The target is the Crinkler effector protein N-terminal domain-containing protein from Glomeromycetes.

Target sequence: MSVVISGTPIALFCLVRESKAPFKITLGRDNDVSDFKKIIKNEKPNDFAKIDIDNIKLWKLNEPVSSENIEELREITLQDNENVTLLIETNDIVDYWTEDQTPLKKSIHVIVELPGK

Starting minibinder sequence: SMLRRLEREEERLRRISTFYRARKKALKLMLIEAKERGDEEAARRLEAEIEAVKLANASVWAVVLPVLERIAELQ

Predicted complex (target, then binder):
Amino acid sequence: MSVVISGTPIALFCLVRESKAPFKITLGRDNDVSDFKKIIKNEKPNDFAKIDIDNIKLWKLNEPVSSENIEELREITLQDNENVTLLIETNDIVDYWTEDQTPLKKSIHVIVELPGK
Amino acid sequence: SMLRRLEREEERLRRISTFYRARKKALKLMLIEAKERGDEEAARRLEAEIEAVKLANASVWAVVLPVLERIAELQ
Repeated sequence: MSVVISGTPIALFCLVRESKAPFKITLGRDNDVSDFKKIIKNEKPNDFAKIDIDNIKLWKLNEPVSSENIEELREITLQDNENVTLLIETNDIVDYWTEDQTPLKKSIHVIVELPGK
Repeated sequence: SMLRRLEREEERLRRISTFYRARKKALKLMLIEAKERGDEEAARRLEAEIEAVKLANASVWAVVLPVLERIAELQ
């Protein structure tokens, strides 16, 4: 069962917390964060096979981090950090990246946090 | 011209998508209220309505995306 793109397409680079291998997700600005989680699990099924997707947290990096500096993200503090924003499951992608906003190239835009650290 | 026709079609389709987006937002607000008052039957109905509107909007975008591709080819 696949999520269908709705709204203006956007490509976002995601990094699972403490991983060194980012991956790209393409979806639409009218898709919601719940859709985003489903797409991520479909893209990396082995990485998320035993994880309830509702327990995955997605964090927007308010200032995207260059793919050359991924190591800066290994120990990033997600709680009380003004440089990250939690994606709320019922919100739409456009609530975080507007129609006019093009994500910075060659950068990590989203941190994927798994349950239980 | 072909470009102008495609641009008019894009505008028409985007207006339809805008109506679905607005309805989705209204339904999500109603769902929040239903959950706050503990109305599980209303919440289940609203969740189904939200999914239906999401599919309708996706159907519009299945047409919009090829139109955008054609416009890009002509520019």

All structures and effects on binding described here are computed estimates, and none has been tested in an experiment.

The first design makes the substitution Arg14→Phe, and predicted affinity decreases relative to the starting binder, our initial reference. Arg14, on the binder's first helix, only grazes the target's Thr8, and phenylalanine finds no lasting contact at all. A flexible, charged side chain may suit this polar edge better than an aromatic ring, though so light a contact explains little.

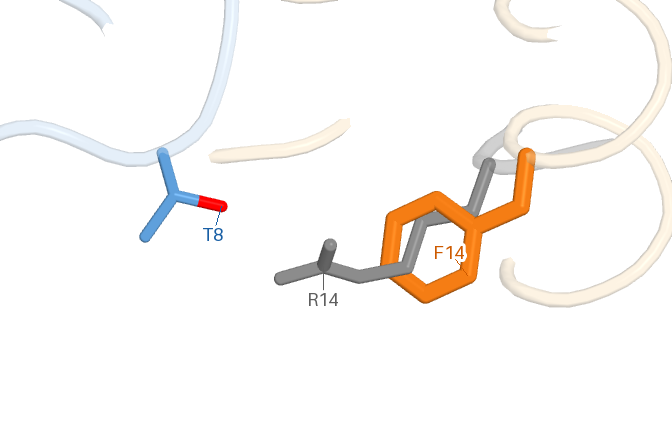
Arg14→Phe near the target's Thr8, with the old side chain in gray, the new one in orange and target residues in blue. Each close-up shows one of several predicted models, with close polar atoms joined by dashes; the text goes by what most predictions agree on, which may be fewer bonds.

For the Ala58→Tyr design, modeled affinity declines. On the binder's second helix, Ala58 rests against the target's Val4 while its backbone hydrogen bonds to the target's Ser6. Tyrosine keeps the Val4 contact but loses the hydrogen bond, suggesting that a bulky ring keeps the helix from settling close to this loop.

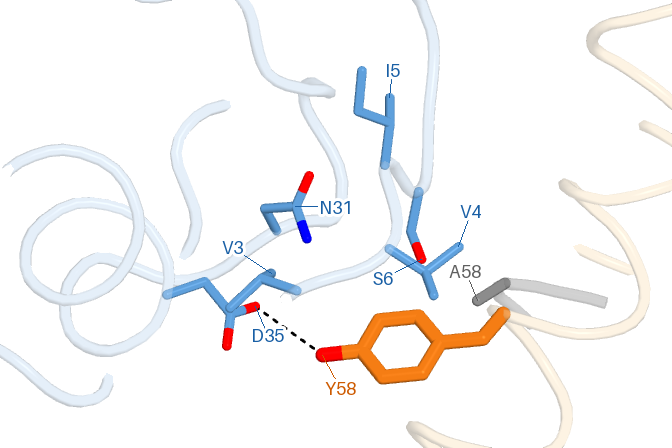
Ala58→Tyr beside target residues Val3 to Ser6, Asn31 and Asp35.

A design combining Phe19→Arg and Val64→Ala is predicted to bind more tightly than the reference. Neither position, on the first and second helix respectively, makes steady contact with the target before or after. Elsewhere, the binder's Arg21 gains packing against the target's Val94 and a salt bridge to its Glu99. The effect is probably indirect and cannot be assigned to either substitution alone. Both are carried forward in the new reference.

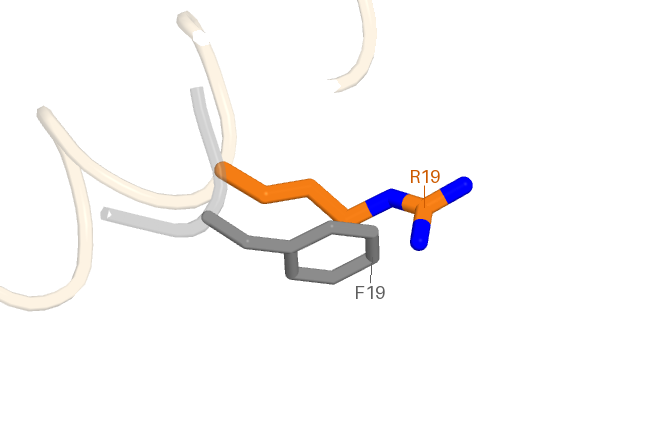
Phe19→Arg, with no target residue close enough to be drawn.

When Lys54→Asn is compared with that reference, the predicted advantage goes to the reference. Lys54, on the second helix, forms a salt bridge with the target's Asp32, whereas the shorter, neutral asparagine merely brushes the target's Val4. The binder's Lys24 picks up Asp32, but its Leu65 slips off the target's Ile5. Position 54 seems to need reach and a positive charge.

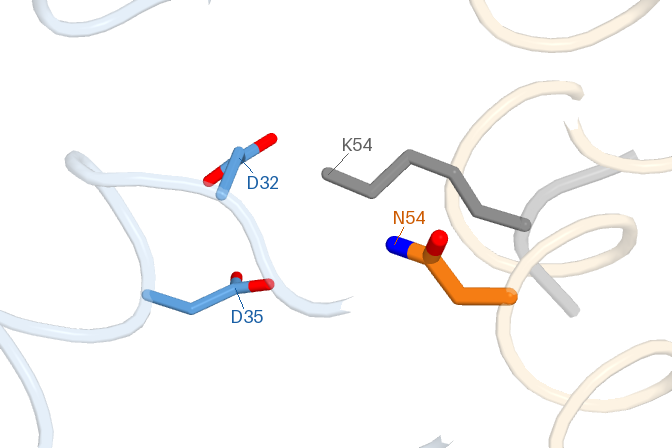
Lys54→Asn with the target's Asp32 and Asp35.

Put simply, Leu68→Ile is expected to make the binder stick less tightly. Leu68, far along the second helix, lightly touches the target's Pro9, and isoleucine does not hold that contact. Isoleucine branches nearer the backbone and is somewhat less comfortable in a helix, which may matter as much as the faint contact.

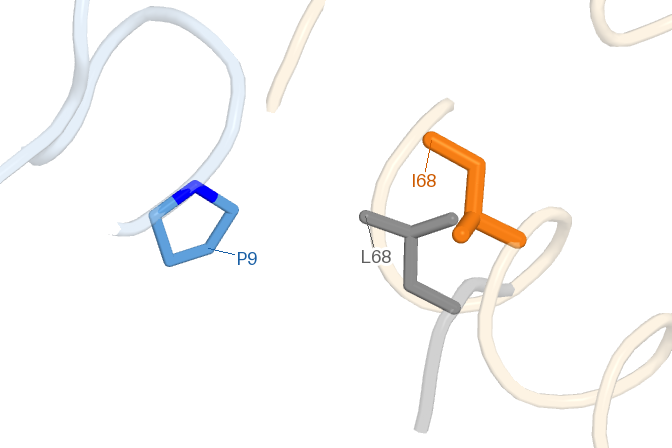
Leu68→Ile near the target's Pro9.

Following Arg14→Pro, computed affinity decreases. In the current reference Arg14 hydrogen bonds to the target's Thr8, while proline makes no steady contact. The binder's Lys24 also loses its hydrogen bond to the backbone of the target's Asp30, although new contacts appear with Asp30, Asp32 and Thr90. Like phenylalanine, proline lacks arginine's polar reach, and it probably strains the helix too.

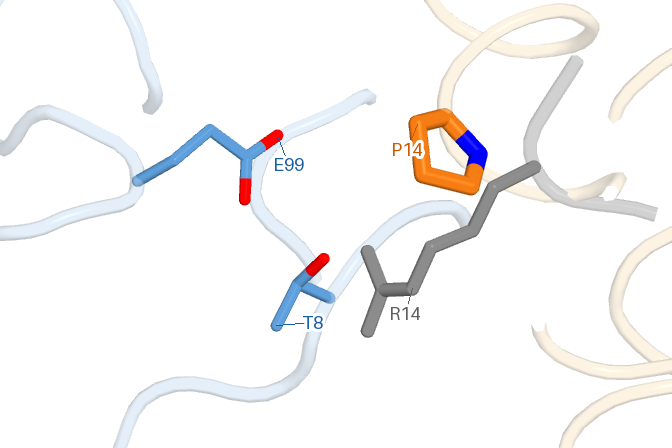
Arg14→Pro with the target's Thr8 and Glu99.

For the design with Lys54→Phe and Asn57→Gln, predicted affinity declines. Phe54 trades the salt bridge to the target's Asp32 for packing against its Val4 and Ser6. Gln57, a turn along the same helix, lies against the target's Asp30 without the hydrogen bond that asparagine makes. The binder's Arg14 and Ser17 lose hydrogen bonds as well, and Ala58 leaves the target's Val4. Packing seems a poor replacement for polar pairing here, though the two substitutions cannot be separated.

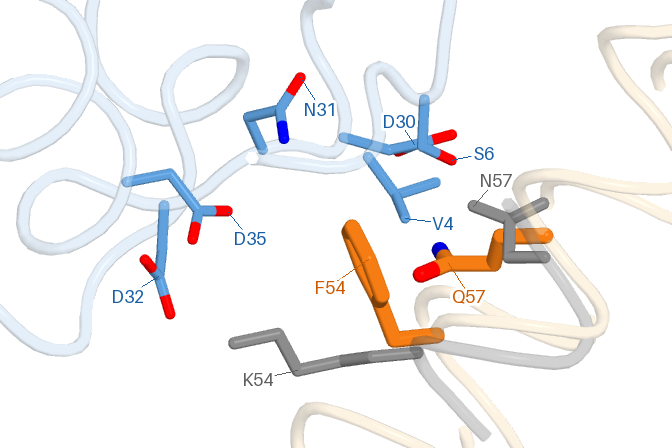
Lys54→Phe and Asn57→Gln among the target's Val4, Ser6, Asp30, Asn31, Asp32 and Asp35.

The design carrying Arg21→Tyr and Trp61→Leu is modeled to bind far less tightly than the reference. Arg21, on the first helix, forms salt bridges with the target's Asp30 and Glu99. Tyrosine keeps its packing against the target's Val94 and hydrogen bonds to Asp92 and Asp95, but brings no charge to these acids. On the second helix, Trp61 covers the target's Ser6, Gly7 and Thr8, while the smaller leucine meets Ile5, Gly7 and Pro9. The binder's Arg14, Ser17 and Lys28 also lose hydrogen bonds. Either the missing charge or the missing ring could be responsible, or both.

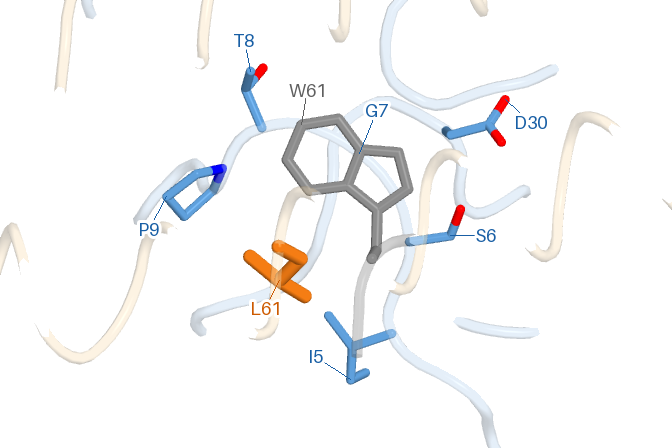
Trp61→Leu along target residues Ile5 to Pro9, with Asp30.

Arg21→Lys against the reference comes out as roughly a tie in predicted binding. Lysine keeps the salt bridge to the target's Asp30 and lies against that residue, while giving up Val94 and Glu99. Other contacts shift in both directions, with the binder's Asn57 and Trp61 gaining hydrogen bonds, Arg14 losing one and Leu65 losing some packing. A positive charge near Asp30 appears to be what counts. The reference keeps arginine.

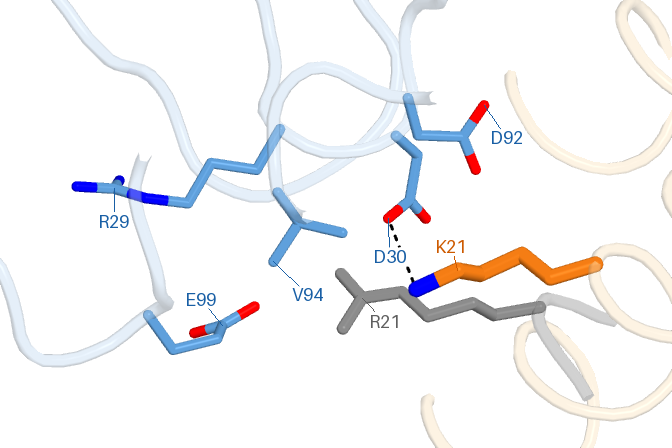
Arg21→Lys with the target's Arg29, Asp30, Asp92, Val94 and Glu99.

Asn57→Tyr is expected to make the binder stick much less tightly. Tyrosine still hydrogen bonds to the target's Asp30 and adds packing against both Asp30 and Ser6. However, the binder's Arg14 loses its hydrogen bond to the target's Thr8, and Lys28 its salt bridge to the target's Asp92. The contacts do not fully explain so large a drop, but a ring in this spot may crowd the interface. That would also fit the earlier design containing the longer glutamine.

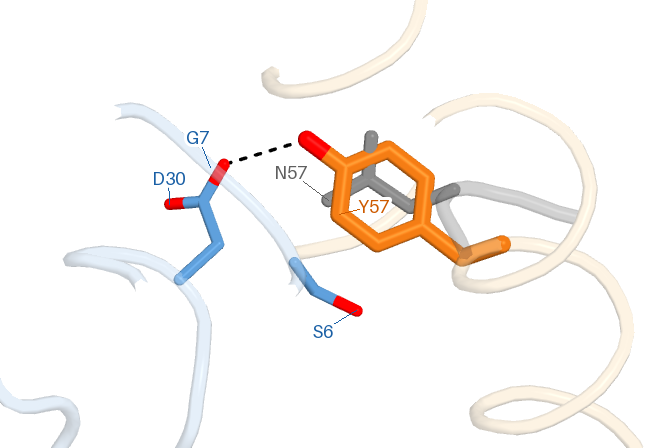
Asn57→Tyr with the target's Ser6, Gly7 and Asp30.

With Ala62→Asp, predicted affinity increases over the reference. Neither side chain at this second-helix position steadily touches the target, so any explanation is indirect. The binder's Arg21 moves from the target's Val94 and Glu99 to pair with Asp92 and lie closer against Asp30. Its Lys24 gains a salt bridge to the target's Asp32, while Arg14 lets go of Thr8. A better seating of these basic residues may account for the gain, and this design becomes the reference.

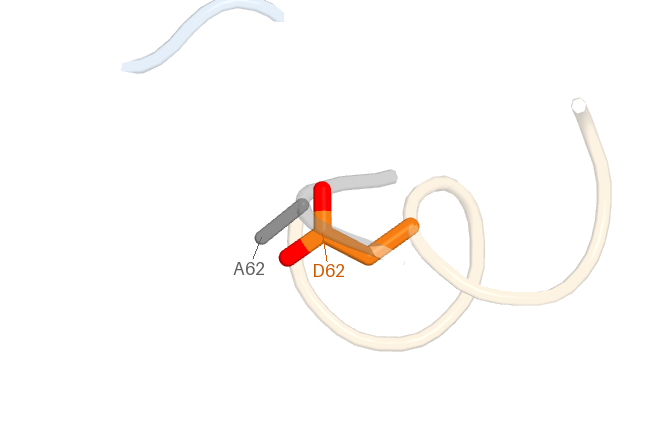
Ala62→Asp, with no target residue near enough to appear.

For Lys28→Met, modeled affinity improves. Lys28, on the first helix, makes a salt bridge with the target's Asp32, hydrogen bonds to the backbone of its Glu89 and leans on its Thr90. Methionine keeps only the Thr90 contact, so the gain is not obvious from the contacts. The binder's Lys24 and Lys54 already pair with Asp32, which may make another charge there dispensable, and methionine can cover threonine without the cost of shedding water from a charged group. Met28 joins the reference.

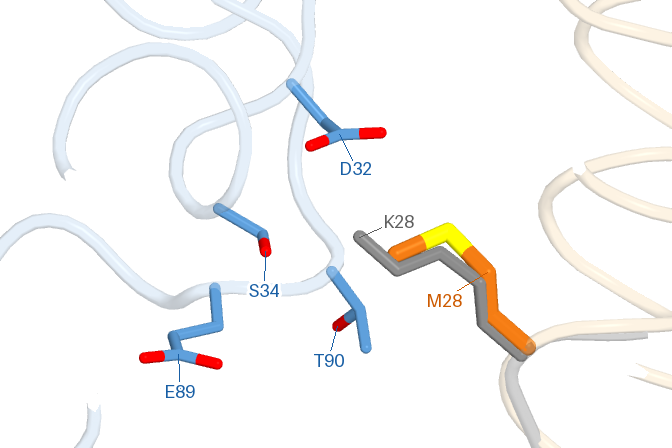
Lys28→Met with the target's Asp32, Ser34, Glu89 and Thr90.

The Ala58→Ser design is predicted to bind about as tightly as the reference. Serine exchanges alanine's packing against the target's Val4 for a hydrogen bond to the backbone of its Ile5. Set beside the tyrosine result, this suggests that small size matters more than polarity here. Alanine stays.

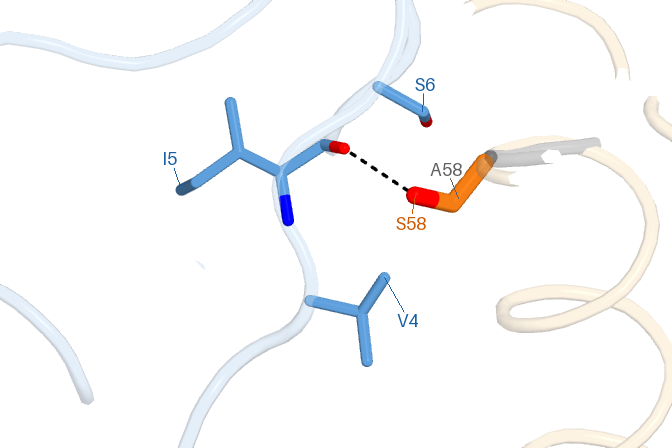
Ala58→Ser beside the target's Val4, Ile5 and Ser6.

Between Leu55→Ile and the reference, computed binding is about even. Leu55, on the second helix, sits against the target's Val4, and isoleucine only skims it. A snug fit at this position apparently contributes little, and leucine is retained.

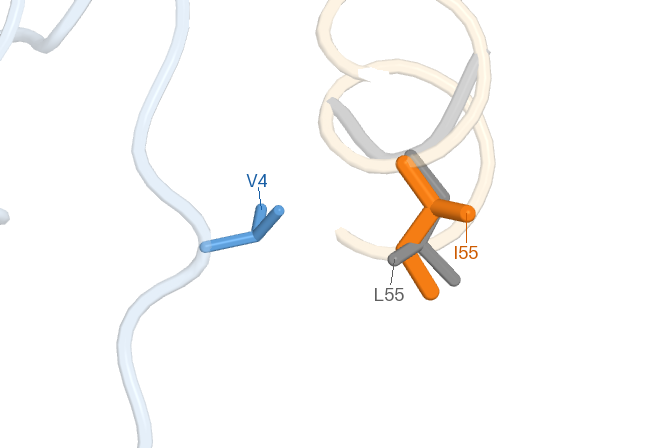
Leu55→Ile next to the target's Val4.

Arg21→Glu is expected to leave the binder holding the target far less tightly. Arginine forms salt bridges with the target's Asp30 and Asp92, and glutamate puts a negative charge beside those same acids. The binder's Lys25 picks up Asp92, but Lys24 loses the target's Asp32 and Met28 loses its Thr90. Repulsion is the likely cause, consistent with lysine being tolerated here.

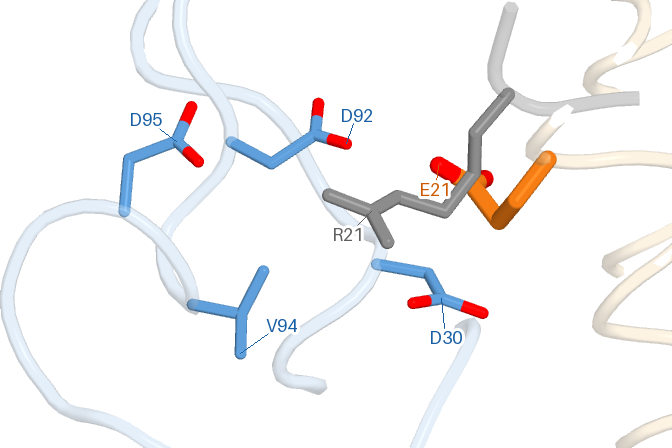
Arg21→Glu with the target's Asp30, Asp92, Val94 and Asp95.

Following Lys54→Ala and Leu55→Arg together, predicted affinity decreases. Alanine gives up salt bridges to the target's Asp32 and Asp35, though it also removes a like-charge approach to the target's Lys38. Arg55 does not take over those bridges, and both new side chains make only glancing contact with the target's Val4. The substitutions are not separated here, but every design lacking Lys54 fares worse, pointing to the lost charge pairing.

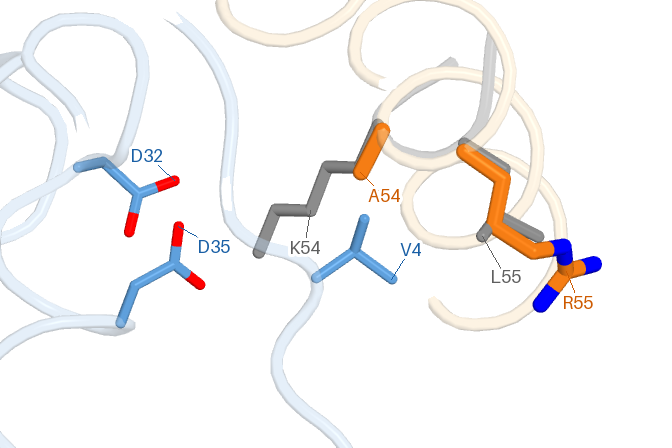
Lys54→Ala and Leu55→Arg with the target's Val4, Asp32 and Asp35.

The best design overall carries Phe19→Arg, Lys28→Met, Ala62→Asp and Val64→Ala. It is predicted to bind far better than the starting binder, and its interface is modeled with confidence.

Final sequence: SMLRRLEREEERLRRISTRYRARKKALMLMLIEAKERGDEEAARRLEAEIEAVKLANASVWDVALPVLERIAELQ

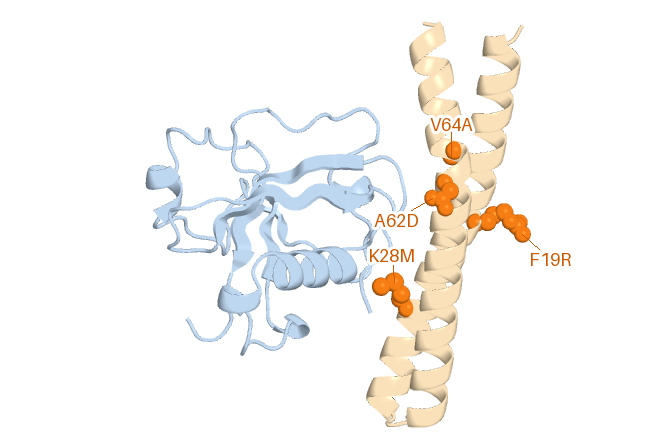
The whole final complex, with the target in pale blue, the binder in pale orange and side chains that differ from the start as orange spheres.

The predictions favor a binder that answers the target's acidic loops with well-placed positive charges. Binder position 21 wants arginine or lysine near the target's Asp30, Lys24 pairs with the target's Asp32 and Asp92, and Lys54 with its Asp32 and Asp35. The binder's Ser17 and Asn57 add compact hydrogen bonds to Asp30. Arginine is preferred at the edge position 14, where it ends up reaching the target's Glu99, while at position 28 methionine against the target's Thr90 does better than another lysine.

Along the target's stretch from Val4 to Pro9, the models favor a small residue at binder position 58, leucine or isoleucine at 55 and leucine at 68. Trp61 and Leu65 also cover this stretch, although neither is varied alone. The predictions argue against an acid at 21, bulky rings at 57 or 58, phenylalanine or proline at 14, and removing the charge at 54. Positions away from the interface deserve attention too, since three of the four retained substitutions make no steady contact with the target.